An exposed phenylalanine on a strand is the landmark of this binding site: it offers a greasy, aromatic surface in a neighborhood rich in positive charge. The target is the toxin RelE from Bifidobacterium, a member of a family known for cutting messenger RNA. The binder is a nanobody, a single antibody domain that makes contact mainly through three loops, CDR1, CDR2 and CDR3. Both structures and outcomes here come from computation, not from experiment.

Target sequence: MNSELRRIAFTPEYLQDLKRLKKKHVDVHAIDAAVRAIMQRETSLLATKYRDHALGGQWRGFRELHISGDWLLIYCINDDALTLVLTRTGSHDRLLSSRVDARTIRGYRRL
Starting binder sequence: QVQLQESGGGLVQAGGSLRLSCVASGRTVSELYVVWFRQAPGKERKFVAAIYDGYTSYAESVKGRFTISRDNAKNTVHLQMNSLKPEDTAVYYCHSYIISEAEEYWGKGTQVTVSS

Structure prediction before any mutation:
């Protein structure tokens, strides 16, 4: 991996999202393979299996991928710190509702 | 849950070698994203090297001199440090992530001192 992401950070909301998914008996270990694909810059796998793409609007600077079905992982890369920020994970409707606070979203990138 | 124990630090002359070990307990080390950081007095912790699922990564300042590796039988990650320089003097910390738990763990650190 030439861009060599060196650290992983977790937002507090990512932790809460994981707890919610576990309560619904989702196997959250499926996230591990997606994170590996990001860290290793597996561009073809990200584009095909995970349908990885950039987000716009209030989520400018973030990307999303599909773990499976409606299950998303939202992340960003803080280039200055070479850090992958695992930002949110869960259903499309929960994560991408039009009422998401823009100030909160911008704060994720400072991790 | 997870405990990380570093060892192998010490005093060594410039040009010498040391091998650090980080023993994990509570989880199988092959499932962990393991990172070595170092911290010189009065400075911030800095990335040194990482290993995850067969992939390795190194800070530019240590490439070619340091090698990170994993020994699954002993549940240990090693940092082989060759051609040591006084600039490598620091406390070295083993650090780990568990992605599916959003958890991270730090060892207590091991001192490496490189004399000129």
């Amino acid at each position: 991996m030439n861009s060599e992401l060196r650290r992983i950070a977790f937002t507090p909301e990512y932790l809460q999202d994981l707890k919610r998914l576990k309560k619904k008996h989702v196997d959250v270990h499926a996230i591990d393979a997606a994170v590996r694909a990001i860290m290793q810059r597996e561009t073809s796998l990200l584009a095909t299996k995970y349908r990885d793409h950039a987000l716009g609007g209030q989520w400018r600077g973030f990307r999303e991928l599909h773990i499976s079905g409606d299950w998303l992982l939202i992340y960003c890369i803080n280039d200055d710190a070479l850090t992958l920020v695992l930002t949110r994970t869960g259903s499309h409707d929960r994560l991408l509702s039009s009422r998401v606070d823009a100030r909160t979203i911008r704060g994720y990138r400072r991790l | 849950q997870v405990q990380l124990q570093e060892s192998g630090g010490g005093l060594v002359q410039a040009g010498g070698s040391l091998r650090l070990s980080c023993v994990a307990s509570g989880r199988t080390v092959s499932e962990l994203y393991v990172v070595w950081f170092r911290q010189a007095p009065g400075k911030e912790r800095k990335f040194v090297a990482a290993i995850y699922d067969g992939y390795t990564s190194y800070a530019e300042s240590v490439k070619g001199r340091f090698t990170i590796s994993r020994d699954n039988a002993k549940n240990t990650v090693h940092l082989q440090m060759n051609s040591l320089k006084p600039e490598d003097t620091a406390v070295y910390y083993c650090h780990s992530y568990i992605i599916s738990e959003a958890e991270e763990y730090w060892g207590k650190g091991t001192q490496v001192t490189v004399s000129s």

Residues are numbered sequentially along each chain shown, not by an antibody scheme.

The landmark is the target's Phe10. In the starting model, the binder's CDR3 covers it with Tyr97, Ile99 and Ala102. Further along CDR3, Ser100 lies against the target's Val28 and His29, and Glu101 forms a salt bridge with Lys22. CDR1 contributes Tyr33, which rests on Ile8 and Met39. CDR2 lies along a target helix, where Tyr52 and Asp53 meet Arg36 and Tyr55 meets Gln40. Framework residue Phe47 packs against Arg6. Each variant below changes the best design so far, beginning with this one.

### Ser100Pro/Ala102Gln

Problem: Two CDR3 residues change together. The binder's Ser100 makes a backbone hydrogen bond to Lys22, packs on Val28 and His29, and hydrogen-bonds to His29. Its neighbor Ala102 packs on Phe10, Tyr14 and Leu15. Can proline and glutamine take over?

Solution: The variant scores far below the best design so far, which stays unchanged. The model finds no reliable placement for the complex, so no new contacts can be read. Proline is rigid, and glutamine is larger and more polar than alanine; either could be the cause.

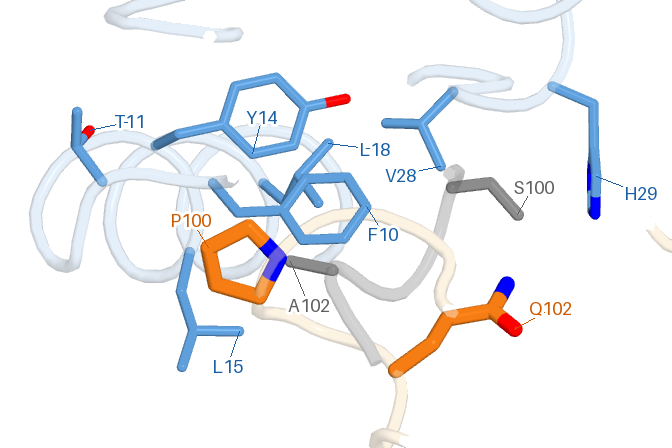
Ser100Pro/Ala102Gln laid onto the earlier design's pose, near Phe10, Tyr14, Leu15, Val28 and His29, with the old side chains gray, the new ones orange and the target blue. In every panel, a dashed line is a polar contact in that particular model; some don't hold up in repeat predictions, and the text doesn't count them.

### Ser100Ile

Problem: Ser100 changes alone, to isoleucine. The serine has its backbone bond to Lys22, its packing on Val28 and His29, and its hydrogen bond to His29. Is a greasy side chain a fair trade for a polar one?

Solution: This change is expected to help, and the variant becomes the best design so far. Ile100 keeps the backbone bond to Lys22 and the packing on Val28 and His29, but gives up the hydrogen bond to His29. In CDR2, Ser57 now packs on Glu4. A likely reason is that isoleucine's nonpolar surface suits Val28 better than serine's hydroxyl does.

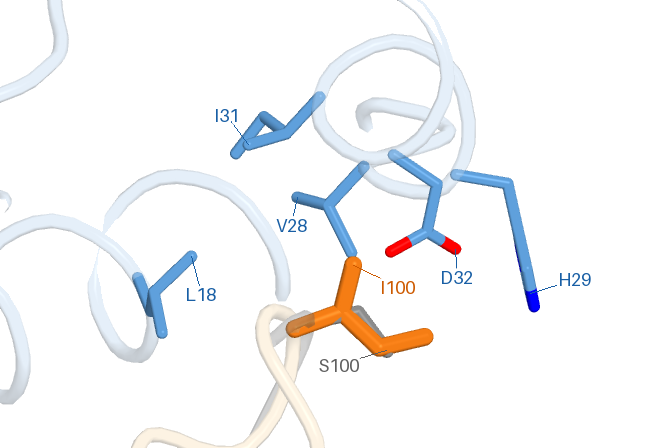
Ser100Ile, near Val28, His29 and Leu18.

### Tyr33Phe/Glu101Val

Problem: In CDR1, Tyr33 packs on Ile8 and Met39; phenylalanine removes only its hydroxyl. In CDR3, Glu101 holds Lys22 in a salt bridge; valine removes the charge. What happens when both change?

Solution: The pair comes out far behind in the prediction and is dropped. No trustworthy pose emerges, so the new contacts are unknown. Losing the negative charge opposite Lys22 is a plausible cause, though the pair can't show which change matters.

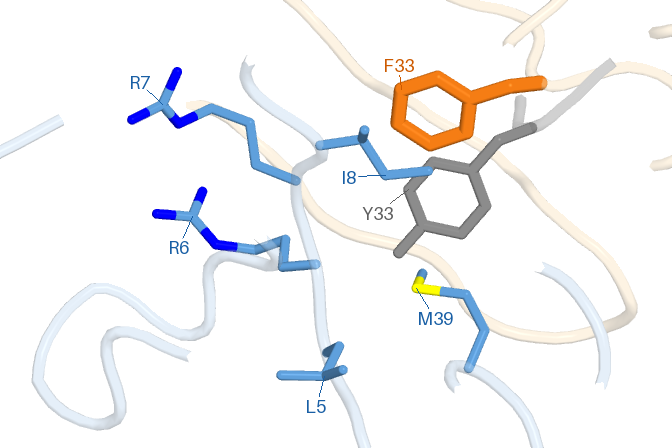
Tyr33Phe, near Arg6, Arg7, Ile8 and Met39.

### Tyr33Leu/Ser57Tyr

Problem: Tyr33 still rests on Ile8 and Met39, while Ser57 in CDR2 packs on Glu4. Leucine would keep position 33 greasy but not aromatic, and tyrosine would put a large ring at 57. Does the interface accept both?

Solution: The variant is expected to be a much weaker binder, so the best design so far stands. Again the model can't settle on a pose. Leucine lacks the flat ring of tyrosine, which may matter here, but the bulk added at 57 is an equally open explanation.

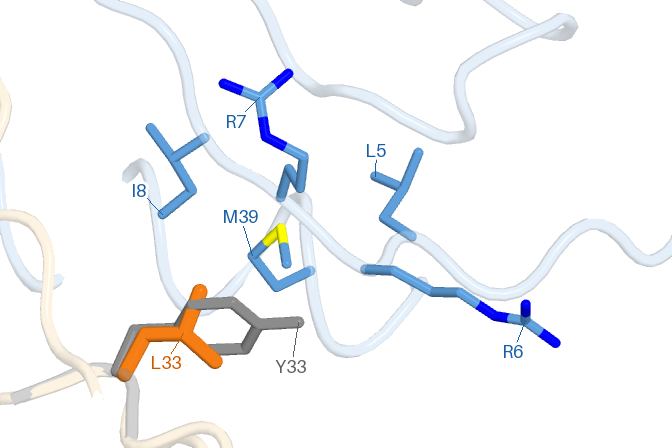
Tyr33Leu laid onto the earlier design's pose, near Arg6, Arg7, Ile8 and Met39.

### Tyr97Trp/Glu103Leu

Problem: Tyr97 in CDR3 packs on Ile8 and Phe10. Glu103, near the end of the same loop, only grazes Phe10. Would a larger ring at 97 and a greasy side chain at 103 cover more of the strand?

Solution: Despite a fuller list of contacts, the prediction puts this variant far below the best design so far, which is kept. Trp97 packs on Arg7, Ile8 and Phe10 and hydrogen-bonds to the backbone of Ile8. Leu103 still only grazes Phe10, and Tyr33 loses its packing on Ile8. That one loss hardly explains so large a drop, and the contacts offer no better answer.

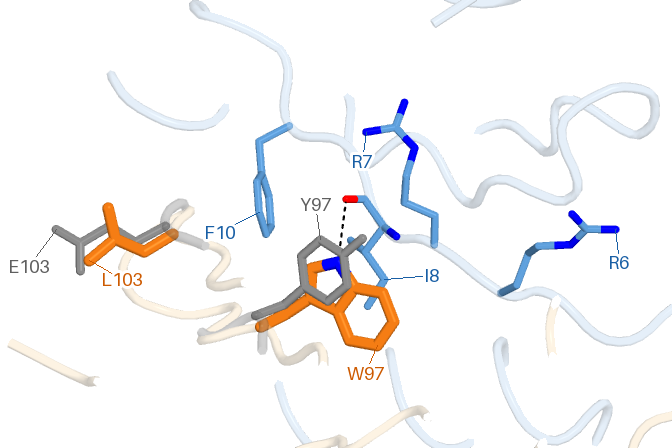
Tyr97Trp/Glu103Leu, near Arg7, Ile8 and Phe10.

### Tyr55Gln/Tyr58Arg

Problem: Both changes fall in CDR2. Tyr55 packs on Gln40, while Tyr58 lies at the margin, lightly touching Glu4 and Arg6. Do glutamine and arginine serve better?

Solution: Neither gain nor harm is expected; the variant scores about level and isn't carried forward. Gln55 has only light contact with Arg36 and Gln40, and Arg58 only brushes Glu4. Tyr52 gains a hydrogen bond to Asp32, while Ser57 loses its packing on Glu4. These small gains and losses may simply cancel.

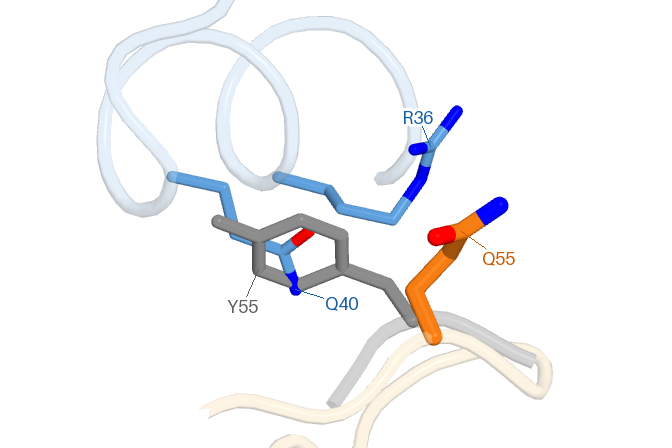
Tyr55Gln, with the old binder laid onto the new pose, near Arg36 and Gln40.

### Tyr58Lys

Problem: Tyr58 now changes alone, to lysine. The tyrosine makes only light contact with Glu4 and Arg6. Can a positive charge make use of the acidic Glu4?

Solution: The prediction barely moves, and the best design so far is retained. Lys58 comes near Glu4 without forming a salt bridge, and Ser57 again loses its packing there. Opposite charges seem to bring little when the side chain stays at the edge of the contact.

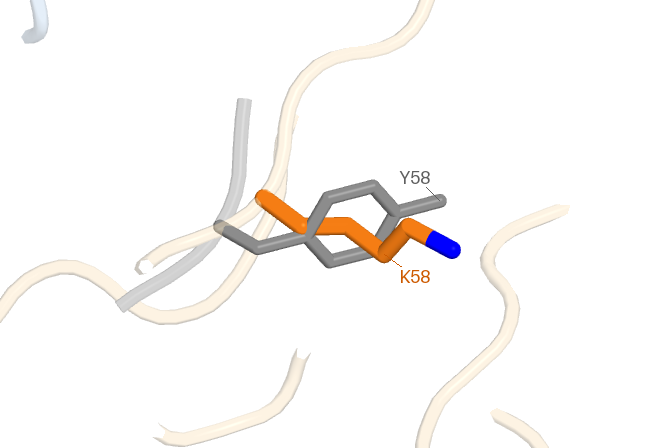
Tyr58Lys, with no target residue close enough to be drawn.

### Tyr55Ser/Ala102Trp

Problem: Tyr55 packs on Gln40, and Ala102 packs on Phe10, Tyr14 and Leu15. This variant shrinks the first to serine and enlarges the second to tryptophan. Can the interface shift its weight from CDR2 to CDR3?

Solution: It is expected to hurt badly, and the design isn't updated. The modelled complex has no dependable pose to inspect. Tryptophan is far larger than alanine and may not fit where Ala102 sits, though the loss of Tyr55 could also contribute.

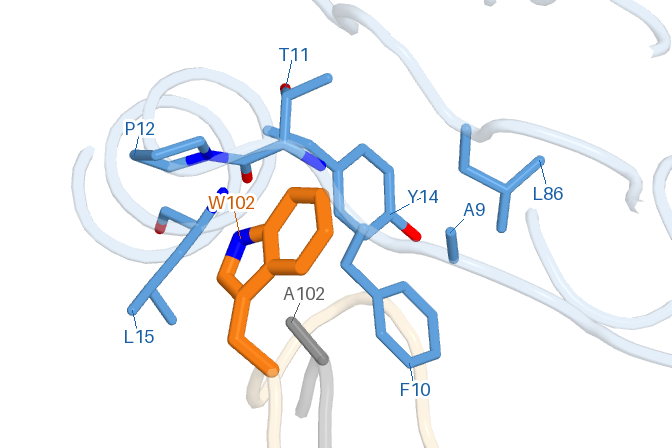
Ala102Trp laid onto the earlier design's pose, near Phe10, Tyr14, Leu15 and Leu86.

### Tyr55Asn/Ala102Gly

Problem: The same two positions change, now to asparagine and glycine. Tyr55 has its packing on Gln40, and Ala102 its packing on Phe10, Tyr14 and Leu15. What if both side chains become smaller?

Solution: The variant lands plainly behind in the prediction, so the best design so far remains. Asn55 hydrogen-bonds to Gln40, but Gly102 makes only light contact with Phe10, Tyr14, Leu15 and Leu18. Glycine has no side chain to fill the space, which probably costs something, although the change at 55 isn't ruled out.

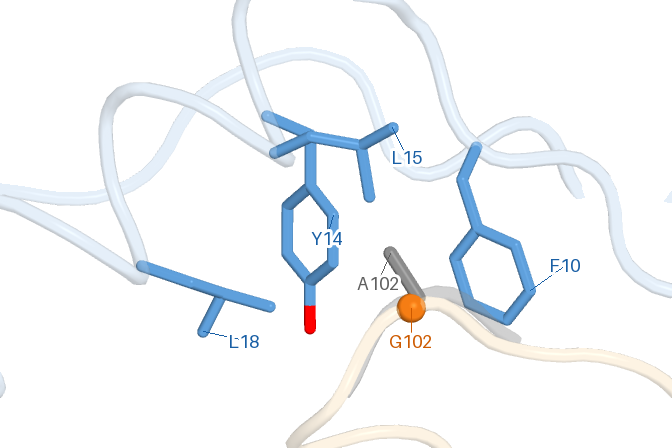
Ala102Gly, near Phe10, Tyr14, Leu15 and Leu18.

### Asp53Asn/Glu101Val

Problem: Two acidic residues lose their charge. Asp53 in CDR2 packs on Arg36 and forms a salt bridge with it; Glu101 in CDR3 does the same job for Lys22. How much do these charges matter?

Solution: The pair scores far below the best design so far and is set aside. No pose is reliable enough to show what Asn53 and Val101 touch. Removing two negative charges from a site with Arg36 and Lys22 is a reasonable explanation, but the two losses can't be separated here.

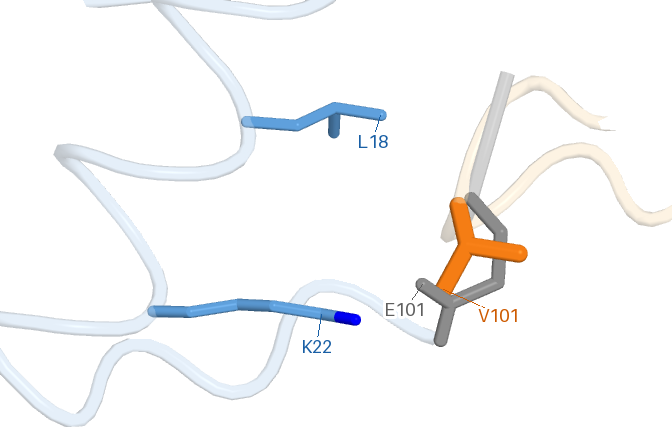
Glu101Val, near Leu18 and Lys22.

### Asp53Gly/Ser57Asn

Problem: Asp53 has its salt bridge and packing with Arg36, and Ser57 packs on Glu4. Glycine removes the first side chain entirely, while asparagine offers a longer polar one at 57. Can CDR2 afford this?

Solution: The variant comes out ahead in the prediction and becomes the best design so far. Gly53 has no lasting contact with the target, and Asn57 still packs on Glu4. The listed contacts show a lost salt bridge and no clear gain, so they don't explain the improvement. Nor can it be assigned to either change alone.

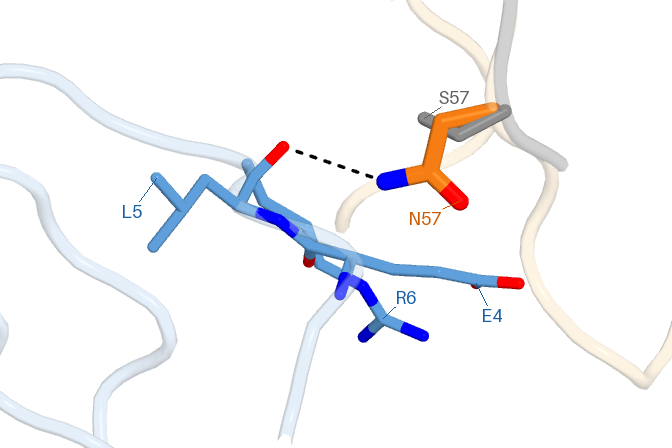
Ser57Asn, near Glu4, Leu5 and Arg6.

### Tyr52His/Gly53Glu

Problem: Tyr52 in CDR2 packs on Arg36, while Gly53 beside it touches nothing steadily. Histidine makes the first side chain smaller, and glutamate returns a negative charge to the second. Does Arg36 reward that?

Solution: This variant is expected to be a weaker binder, and it isn't adopted. His52 packs on Asp32 and hydrogen-bonds to Arg36. Glu53 forms a salt bridge with Arg36 but also lies close to Asp32, where like charges repel. Elsewhere, Phe37, Glu44 and Tyr55 gain contacts with arginines, while Tyr33 loses its hold on Arg6 and Ile8, and Phe47 its packing on Arg6. The repulsion may offset the new salt bridge.

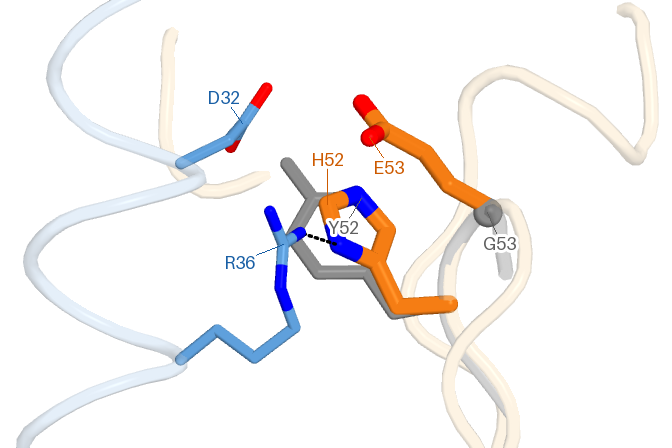
Tyr52His/Gly53Glu, with the old binder laid onto the new pose, near Asp32 and Arg36.

### Tyr33Phe/Tyr97Gln

Problem: In the best design so far, Tyr33 hydrogen-bonds to the backbone of Arg6 and packs on Arg6, Ile8 and Met39. Tyr97 packs on Arg7, Ile8 and Phe10. What if one loses its hydroxyl and the other its ring?

Solution: The prediction rises, and this becomes the best design so far. Phe33 packs on Arg6, Arg7, Ile8 and Met39. Gln97 packs on Ile8 and hydrogen-bonds to its backbone. Gly54 and Tyr55 gain backbone hydrogen bonds to Gln40, though Ile99 loses its packing on Phe10. Phenylalanine probably suits the greasy Ile8 and Met39, but the two changes share the credit.

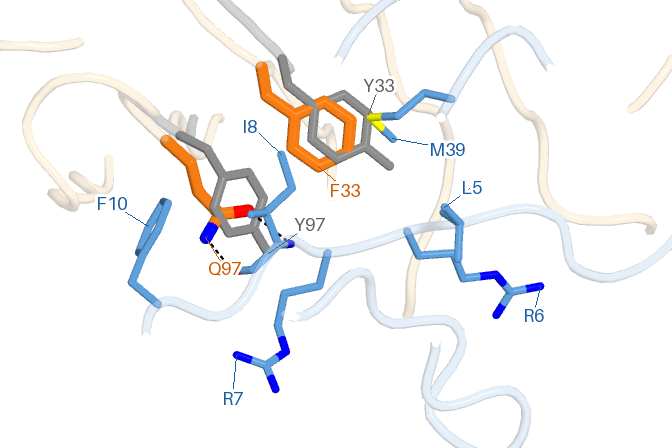
Tyr33Phe/Tyr97Gln, near Arg6, Arg7, Ile8, Phe10 and Met39.

### Gly54Leu/Tyr55Arg

Problem: Gly54 makes a backbone hydrogen bond to Gln40. Tyr55 does too, while its side chain packs on Met39 and Gln40 and hydrogen-bonds to the backbone of Leu5. Can leucine and arginine hold this turn of CDR2?

Solution: A large drop is predicted, and the best design so far is untouched. Leu54 only skims Gln40, and Arg55 keeps just its packing there. Tyr52 loses its hydrogen bond to Asp32 and its packing on Val35, and Asn57 its bond to the backbone of Glu4. Added bulk at 54 may disturb the loop, but the change at 55 could be equally to blame.

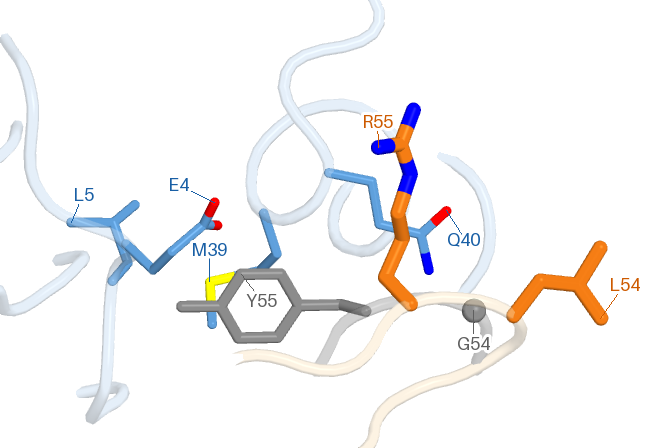
Gly54Leu/Tyr55Arg, near Glu4, Leu5, Met39 and Gln40.

### Glu103Ser

Problem: Glu103, late in CDR3, hardly reaches Phe10. Does replacing its charge with a small serine matter?

Solution: No real difference is expected, so the best design so far is kept. Ser103 has the same faint contact with Phe10. A side chain this far from the target probably has little influence.

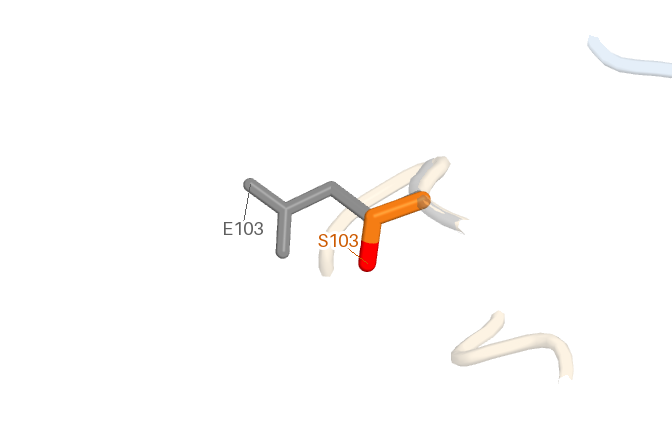
Glu103Ser, with no target residue close enough to be drawn.

### Thr56Ile

Problem: Thr56 in CDR2 has no steady contact with the target. Could a greasier isoleucine find one?

Solution: The variant scores neither clearly above nor clearly below the best design so far, and it isn't carried forward. Ile56 also touches nothing steadily, though Ser30 gains a backbone hydrogen bond to Arg36. A nonpolar side chain can add little where it meets no partner.

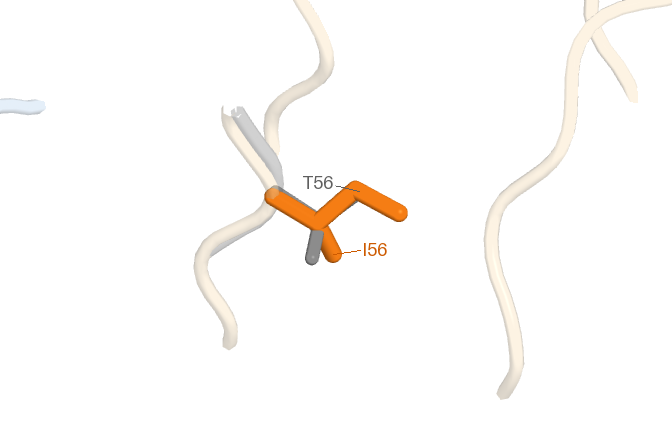
Thr56Ile, with no target residue close enough to be drawn.

### The overall best

The design from Tyr33Phe/Tyr97Gln is the overall best. It also carries Ser100Ile and Asp53Gly/Ser57Asn, and it is predicted to be a far stronger binder than the starting design.

Final binder sequence: QVQLQESGGGLVQAGGSLRLSCVASGRTVSELFVVWFRQAPGKERKFVAAIYGGYTNYAESVKGRFTISRDNAKNTVHLQMNSLKPEDTAVYYCHSQIIIEAEEYWGKGTQVTVSS

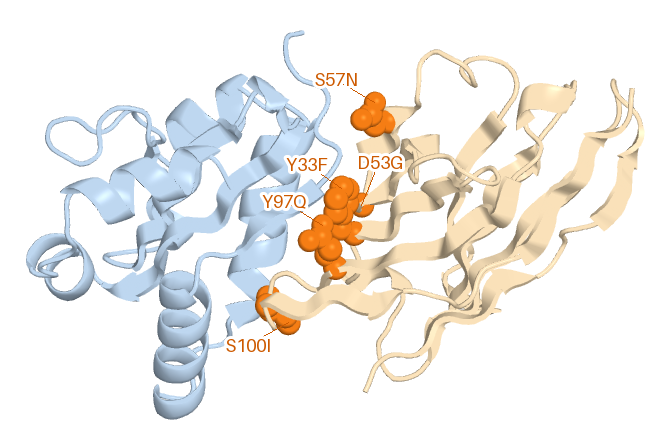
The whole final complex, with the target pale blue, the binder pale orange and the side chains that differ from the start shown as orange spheres.

### What this target wants from a binder

The predictions favor a greasy CDR3 tip with one well-placed charge. Position 100 has the clearest lesson: isoleucine beside Val28 and His29 helps on its own. At 101, keep glutamate opposite Lys22. Both valine variants fell far, each with a partner change, so the case is strong but not isolated. At 102, alanine fits against Phe10, Tyr14 and Leu15; glycine, glutamine and tryptophan all came out behind, again always in pairs.

For Ile8 and Met39, favor an aromatic residue at 33. Phenylalanine succeeded alongside Gln97, while leucine failed alongside Tyr57. At 97, glutamine is favored over tryptophan, though neither was tried alone.

In CDR2, keep Tyr52 by Asp32, Val35 and Arg36, and keep Gly54 and Tyr55 by Gln40. The evidence at 55 is mixed, since glutamine there was tolerated in an earlier design. Position 53 needs no charge: glycine was accepted, and glutamate near Asp32 came out behind. Asparagine at 57 suits Glu4 and Leu5, though it arrived together with Gly53.

Avoid spending effort on 56, 58 and 103, where single changes made little difference. Above all, don't judge a change by its number of contacts: Trp97 gained some and still fell far behind.